Mutating a helical minibinder against a Bacillales sugar-phosphate enzyme

The target was a Bacillales protein of the glucosamine-6-phosphate isomerase/6-phosphogluconolactonase family, and the binder was a 74-residue helical miniprotein.

Target sequence: MSIKLEVISNLDELYTRGMELFKEAKENGAKTFGLATGGTMIPLYEKICASDLDFSTCESFNLDEYVGLPATHTESYVSFMKKHLFNQKPFAKSTLPNGEAKDAKAEAKAYEQKLQATTLDFQLLGIGENGHIGFNEPGTPFDAPTHVVTLTESTREANARFFHSINEVPTEAITMGISSILRAKQIVLIAVGEKKRAALEAFIHGEKTIDVPVTALQEHANVIVLTDLTI

Starting binder sequence: MEWRGSPEQRRLYEEALRVLAELKGRDPEAYRRLVHAVAVLVAALSTERRSPRLDEALERAVAEIEELVAEILA

Structure prediction before any mutation:
């Protein structure tokens, strides 16, 4: 197990450290970055946008995207990335799963093929309370590639504040699988707040199990964890 | 966390968290067992579409937590 746990109680310092990890990766030759959405990432992207980082010679791949939302929809992950990162820090090429694809399963396979055709140098991850990474929920096989998932009611409820009603929240997403994530050369996992404690403790101190998806990262040779939790 | 467990499971979870705090650094094997069981409990109770495997894991996790909490608090 090659996990480097960095406990930083001050969140501004935590997110500054997150930005520094992007800078260090670029200095060490990283060209292809796996990126995540979500509230946890907003302060990180603010630090990155305020920095002198330049991704204009780099490529990005996002973990996931909703099925059934136009890319221009304010709640698409394409729109999230434009708003919070890409408009200020553009990449030479940014790729997300195509949420508008007529055949979402075919799109998931095509996305996986794109991922396998490149070397993913750096993967940014958040973590769910139940241990999910991306949309890989408890029970997802560790060998799962990029695939279509049906969103749980709890996931849809967590996202519902961004829509007029729960009925407008997408019911499916395309997500990088656990095997897709594990192919990254370096993984940086950010876990902030007490709601993340059980999953994070299982990752650091527990045994690998498909019942807690983040524990799959115990197989990885290069994981850095940033957290405000004493573990 | 959206709690999907019974009031009894919630009480057990809260008791387990208190016992974990007492075990840390004092009994590594019991700590590891309880951490694992608590994580499975949280994962299962935060998941709407549980497979039969996850349902069985939940049952084992509840039983393990009950055993450890009773043993340590006895």
């Amino acid at each position: 197990m090659s996990i480097k746990l960095e406990v930083i109680s001050n969140l501004d310092e935590l997110y500054t450290r997150g930005m520094e990890l992007f800078k260090e990766a670029k200095e060490n030759g990283a060209k292809t970055f796996g990126l995540a959405t979500g509230g946890t990432m907003i302060p990180l992207y603010e630090k990155i946008c305020a920095s002198d980082l330049d991704f204009s010679t780099c490529e990005s791949f996002n973990l996931d995207e909703y099925v059934g939302l136009p890319a221009t929809h304010t709640e698409s992950y394409v729109s999230f990335m434009k708003k919070h990162l890409f408009n200020q820090k553009p990449f030479a090429k940014s790729t997300l799963p195509n949420g508008e694809a007529k055949d979402a399963k075919a799109e998931a396979k095509a996305y996986e093929q794109k991922l396998q055709a490149t070397t993913l140098d750096f993967q940014l991850l958040g973590i769910g309370e139940n241990g999910h990474i991306g949309f890989n929920e408890p029970g997802t096989p560790f060998d799962a590639p990029t695939h279509v998932v049906t969103l749980t009611e709890s996931t849809r409820e967590a996202n519902a504040r961004f829509f007029h009603s729960i009925n407008e929240v997408p019911t499916e997403a395309i997500t990088m699988g656990i095997s897709s994530i594990l192919r990254a050369k370096q993984i940086v996992l950010i876990a902030v707040g007490e709601k993340k404690r059980a999953a994070l403790e299982a990752f650091i101190h527990g045994e690998k199990t498909i019942d807690v998806p983040v524990t799959a990262l115990q197989e990885h040779a290069n994981v850095i964890v940033l957290t405000d939790l004493t573990i | 966390m959206e709690w999907r467990g019974s009031p009894e499971q919630r009480r057990l979870y809260e008791e387990a968290l208190r016992v974990l705090a007492e075990l840390k650094g004092r009994d590594p094997e019991a700590y590891r067992r309880l951490v694992h069981a608590v994580a499975v409990l949280v994962a299962a109770l935060s998941t709407e579409r549980r497979s039969p495997r996850l349902d069985e894991a939940l049952e084992r996790a509840v039983a393990e937590i009950e055993e450890l909490v009773a043993e340590i608090l006895a």

The site included a target helix bearing A198, E201, A202 and H205, the following loop from G206 to V212, and a neighboring loop carrying E129 and N130. The starting binder faced this surface mainly with its second helix. All structures and binding effects here were computed, and none was tested by experiment. Each step mutated the best design so far, called the template, and was compared with it.

1. Binding with M1R/V35E was predicted to worsen sharply. In the template, binder M1 lay against target E129 and hydrogen-bonded to it through the backbone, while binder V35, in helix 2, rested on target E201. The variant could not be placed reliably on the target, so there were no new contacts to read. Repulsion between the new glutamate and E201 was a plausible cause, but its effect could not be separated from that of M1R. The starting design remained the template.

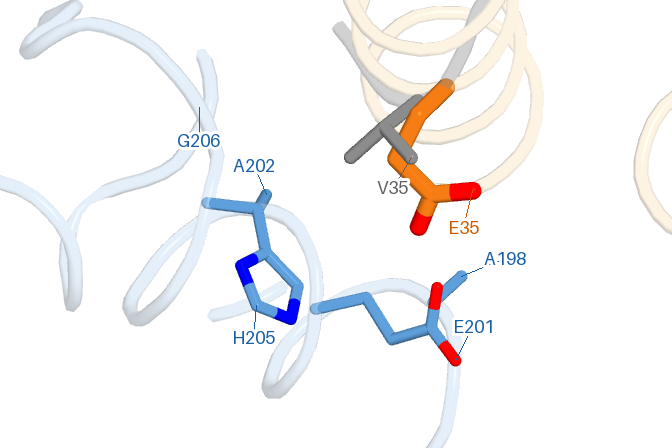
Binder mutation V35E near target A198, E201, A202 and H205, with the old side chain gray, the new one orange and target residues blue. Dashes in these pictures mark polar contacts in a single prediction; the text counts only contacts that most of the models share.

2. The modeled interaction between the target and the V35A/A39G variant benefited greatly. Both mutations shortened side chains on helix 2. Binder A35 kept the contact with target E201, and where A39 had pressed on target A202, G39 only grazed A198, A202 and V212. Binder Y31 gained a hydrogen bond to target E201, and binder H36 gained contact with target G206 and a hydrogen bond to the E207 backbone. Removing bulk probably let the helix settle closer, enough to offset glycine's usual cost to helix stability. The pair was carried forward as the new template.

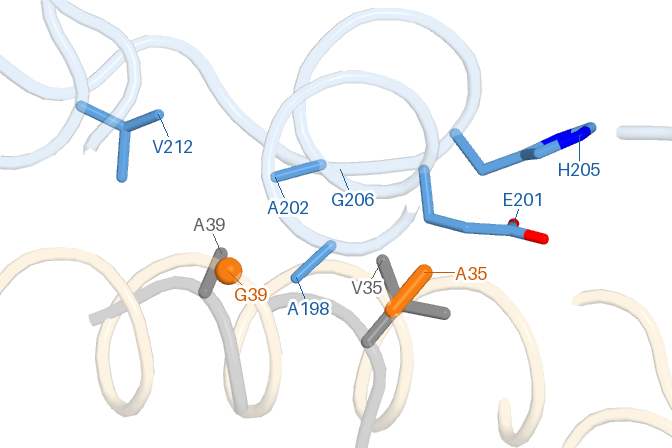
Binder mutations V35A/A39G with target A198, E201, A202, H205, G206 and V212.

3. When G39R went into the binder, predicted affinity for the target fell steeply. Glycine had sat just within reach of target A198, A202 and V212, and with arginine no dependable binding arrangement emerged. A long, charged side chain likely had no room against this nonpolar patch. The template kept G39.

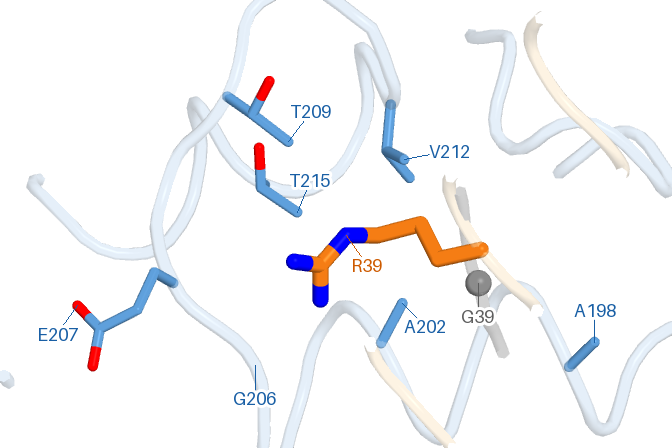
Binder mutation G39R with target A198, A202, E207, T209 and V212.

4. The prediction was that A43W greatly weakened binding. Binder A43, a helical turn beyond G39, had rested against target N130. The tryptophan variant had no trustworthy placement, which suggested that the large ring could not fit between helix 2 and the target's loops. The mutation was dropped.

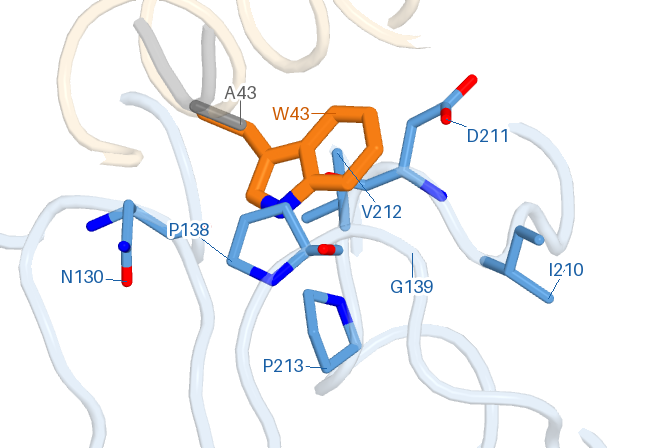
Binder mutation A43W, laid onto the earlier design's pose, with target N130, P138, D211 and V212.

5. Computed binding with A35L/V42S worsened markedly. Binder L35 still met target E201 and also reached H205. Farther along helix 2, V42 had made nonpolar contact with target A198, whereas S42 only brushed A198 and E129. The binder lost its hydrogen bonds from Y31 to target E201 and from K24 to the target I231 backbone, along with the contact between H36 and target G206. Leucine may have propped the helix away, undoing gains from step 2, or serine may have covered A198 poorly. Neither was kept.

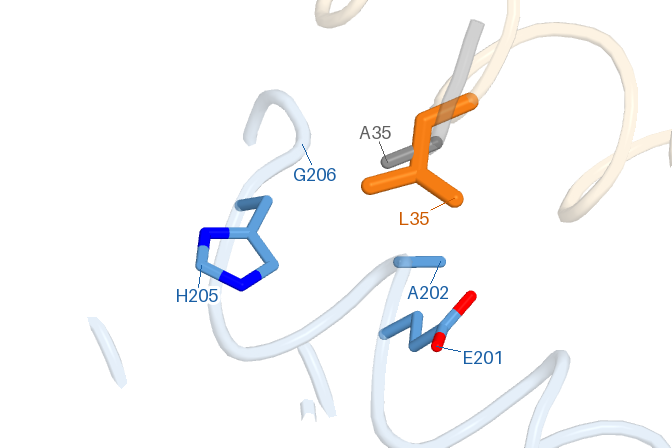
Binder mutation A35L with target E201, A202, H205 and G206.

6. The predicted interaction between the target and the H36V/R53K variant suffered badly. Binder V36 still touched target G206 and E207, but lacked histidine's contact with T209 and its hydrogen bond to the E207 backbone. In helix 3, binder R53 had lain along target I210 and formed a salt bridge with D211, while K53 held no lasting contact despite having the same charge. New contacts from binder R32, A35 and V40 did not compensate. Either lost polar link could have mattered, and the template was unchanged.

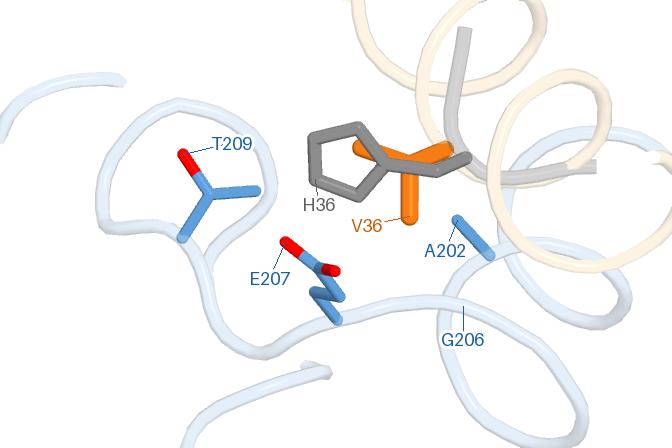
Binder mutation H36V with target A202, G206, E207 and T209.

7. With A43T in the binder, expected affinity dropped a long way. Alanine had fitted against target N130, but the threonine variant could not be positioned with any certainty. Threonine is far smaller than the tryptophan of step 4, so the space seemed too tight even for a modest branched side chain. Its weaker preference for helices may have added to the cost. A43 stayed.

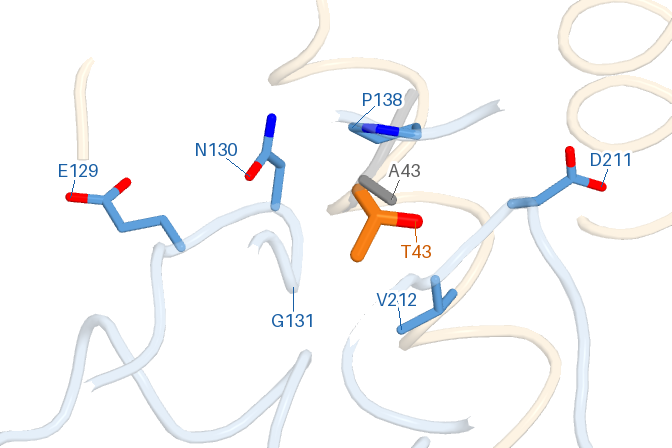
Binder mutation A43T with target E129, N130, P138 and D211.

8. R53I was estimated to weaken binding severely. Isoleucine kept neither arginine's contact with target I210 nor its salt bridge with D211, and found no steady partner of its own. Binder V40 picked up D211, while binder V38 lost target A198. Taken with the lysine of step 6, this single mutation suggested that the position needed arginine's reach and broad charged tip. The template retained R53.

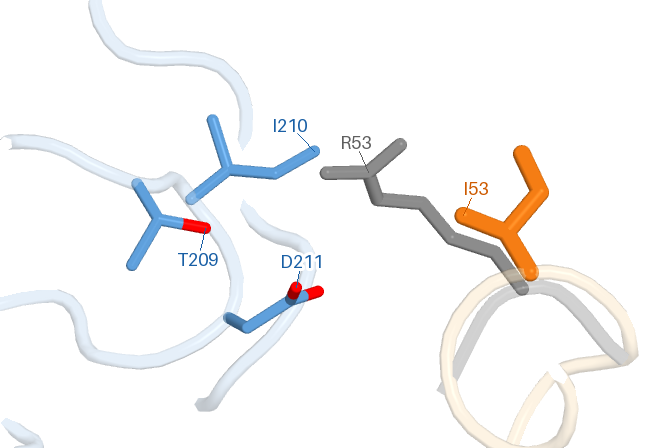
Binder mutation R53I with target T209, I210 and D211.

9. Modeled binding with K24F/H36R became much worse. Binder K24, in a loop, had hydrogen-bonded to the backbone of the target's terminal I231, and F24 made no stable contact. Binder R36 lay against target E207 and T209 but lost histidine's backbone hydrogen bond and its contact with G206. Other contacts shifted too: binder A35 moved from target E201 to H205, and binder S46 gained a hydrogen bond to target E129. As in step 6, replacing H36 removed the bond to E207, though a second mutation again obscured the cause. Both were discarded.

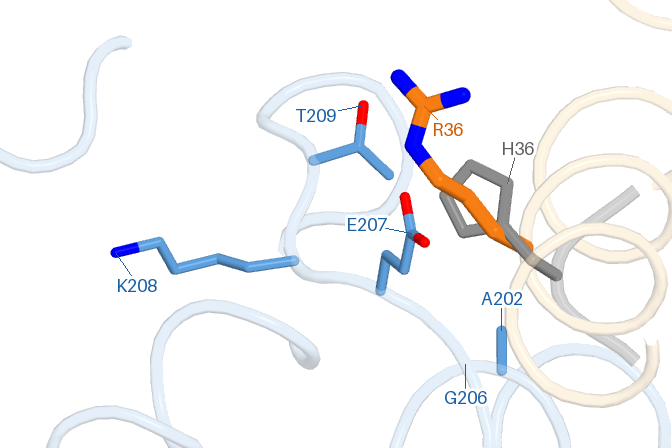
Binder mutation H36R with target G206, E207, K208 and T209.

10. The computed interaction between the target and the K24M/R49L variant suffered. Binder M24 traded the hydrogen bond to target I231 for packing against T230 and I231. Binder loop position 49 had no persistent contact as either arginine or leucine, and binder M1 no longer lay against target E129. The lost contacts, or the exposure of nonpolar side chains on loops, may have been responsible. The template stood.

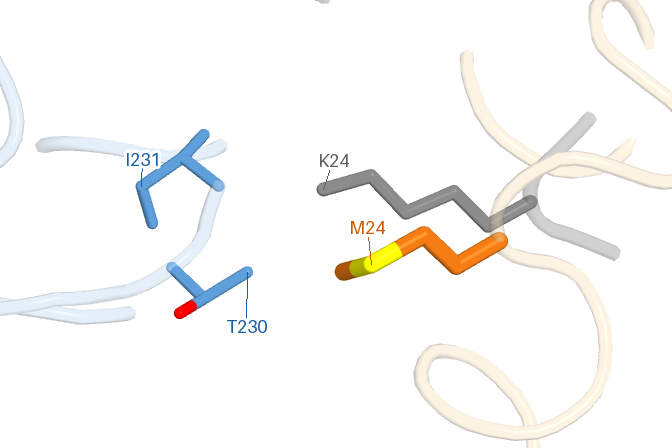
Binder mutation K24M with target T230 and I231.

11. When K24R/A35R was introduced, predicted affinity fell sharply. Binder R24 preserved the hydrogen bond to target I231, and R35 formed a salt bridge with target E201 while touching H205. However, binder Y31 lost its hydrogen bond to E201, and binder V38 and M1 lost their packing with target A198 and E129, respectively. The Y31 bond had also vanished in the L35 variant, suggesting that bulk at position 35 disturbed the fit even when the charge was complementary. Neither mutation was retained.

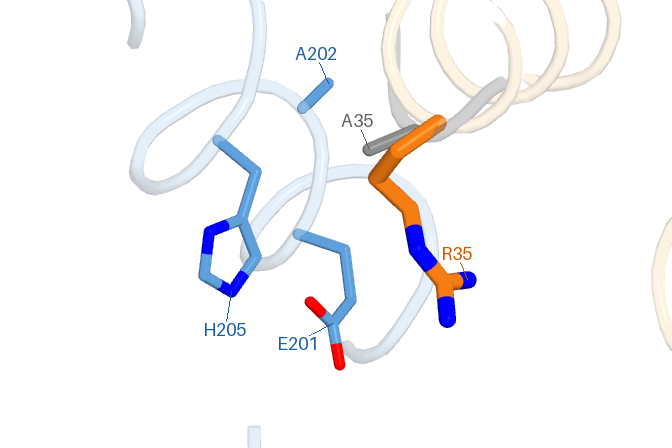
Binder mutation A35R with target E201, A202 and H205.

12. The estimate was that E2R/A21E strengthened binding. Binder E2, in the N-terminal loop, had no regular contact in the template, and R2 only skimmed target S154. Binder position 21, in helix 1, had no steady partner before or after, and K24 lost its hydrogen bond to target I231. These contacts did not explain the gain. E2 had been near target E157 in the starting design, so reversing its charge may have suited that acidic region. Both mutations entered the template.

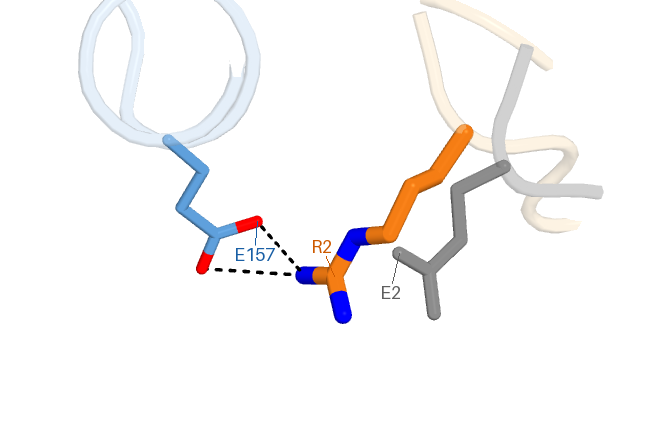
Binder mutation E2R with target E157.

13. Binding with S46T was predicted to improve. At the end of helix 2, binder S46 had leaned on target N130, and T46 lay against E129 instead. Binder T47 gained a hydrogen bond to N130, which binder M1 now also touched, and binder Y13 reached target A198. Threonine's extra methyl group probably adjusted the fit against this loop and helped other residues engage. The variant became the template.

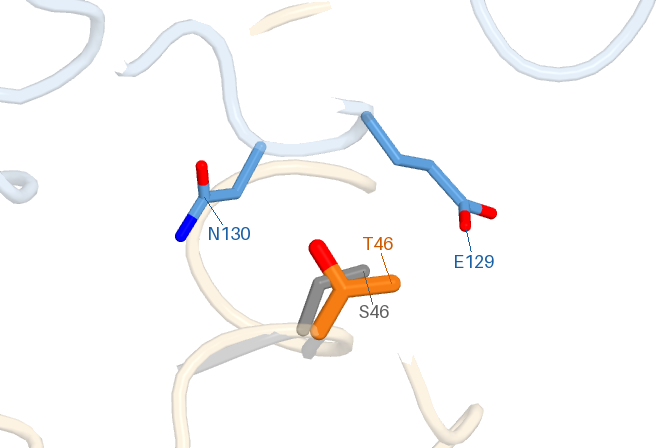
Binder mutation S46T with target E129 and N130.

14. The modeled interaction between the target and the L17V/L20F variant weakened. In helix 1, binder L17 had rested on target R197, which the shorter valine scarcely reached, while F20 kept leucine's contact with target E201. Binder Y13 lost target A198, Y31 stopped packing against E201, and binder R32 gave up a salt bridge with target E207 while gaining contact with H205. The leucines seemed to fit better, although the two effects were not separated. Both leucines stayed.

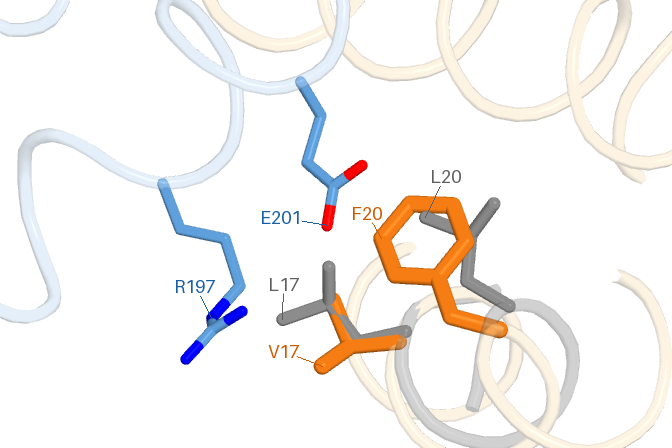
Binder mutations L17V/L20F with target R197 and E201.

15. Putting G39A into the binder lowered computed affinity drastically. Glycine had lightly met target A198, A202 and V212, and restoring the original alanine left no credible bound arrangement. Alanine had been accommodated in the starting design, but here even a methyl group appeared to obstruct the fit. This isolated the value of G39 in the template and suggested that it had contributed to step 2. Glycine was kept.

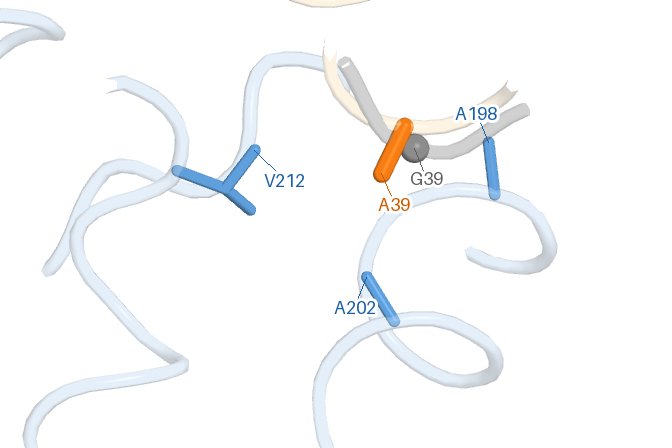
Binder mutation G39A with target A198, A202 and V212.

16. L20R/R49K was expected to weaken binding. Binder R20 replaced leucine's packing against target E201 with a salt bridge, but also brought positive charge close to target R197. Binder K49 lost arginine's faint contact with target T150 and L151. Binder Y13, L17 and Y31 lost their packing against the target helix, although K24 regained its hydrogen bond to target I231. Repulsion and poorer packing plausibly outweighed the new bonds, and the template was left as it was.

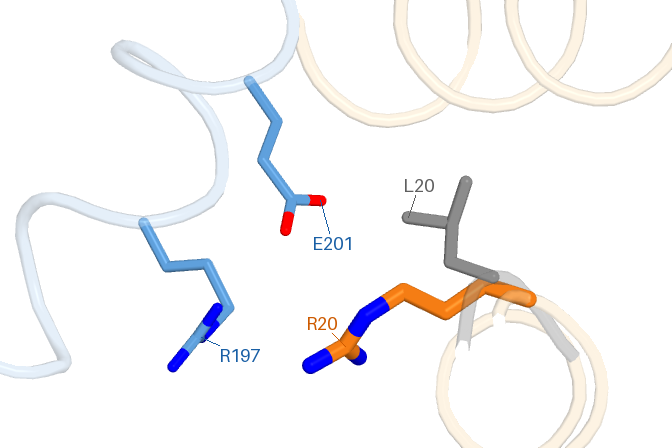
Binder mutation L20R with target R197 and E201.

The best design was the template from step 13, carrying E2R/A21E/V35A/A39G/S46T. It was predicted to bind far better than the start. Its interface was modeled with confidence and included a salt bridge from binder R2 to target E157, consistent with the charge explanation in step 12.

Final binder sequence: MRWRGSPEQRRLYEEALRVLEELKGRDPEAYRRLAHAVGVLVAALTTERRSPRLDEALERAVAEIEELVAEILA

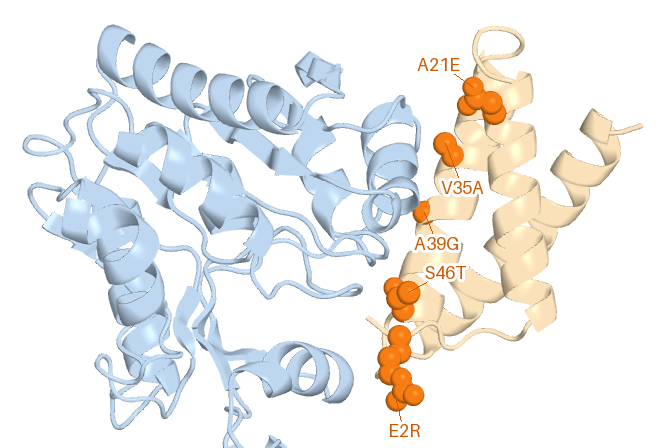
The final complex, with the target pale blue, the binder pale orange and the side chains that differ from the start shown as orange spheres.

Overall, the predictions favored a binder whose second helix presented very small residues to the target: glycine at 39, facing target A198, A202 and V212, and alanine at 43, against target N130. Alanine also looked best at 35, though it was tested only in paired mutations. Single mutations supported threonine at 46, beside target E129, and arginine at 53, bridging to target D211. Paired mutations gave less direct support to binder H36 for bonding to the target E207 backbone, nonpolar L17, L20 and V42 along the target helix, and a positive residue at 2 near target E157. The predictions disfavored added bulk at binder positions 35, 39 and 43, replacement of H36 or R53, and new salt bridges to target E201 that came at the expense of the surrounding fit.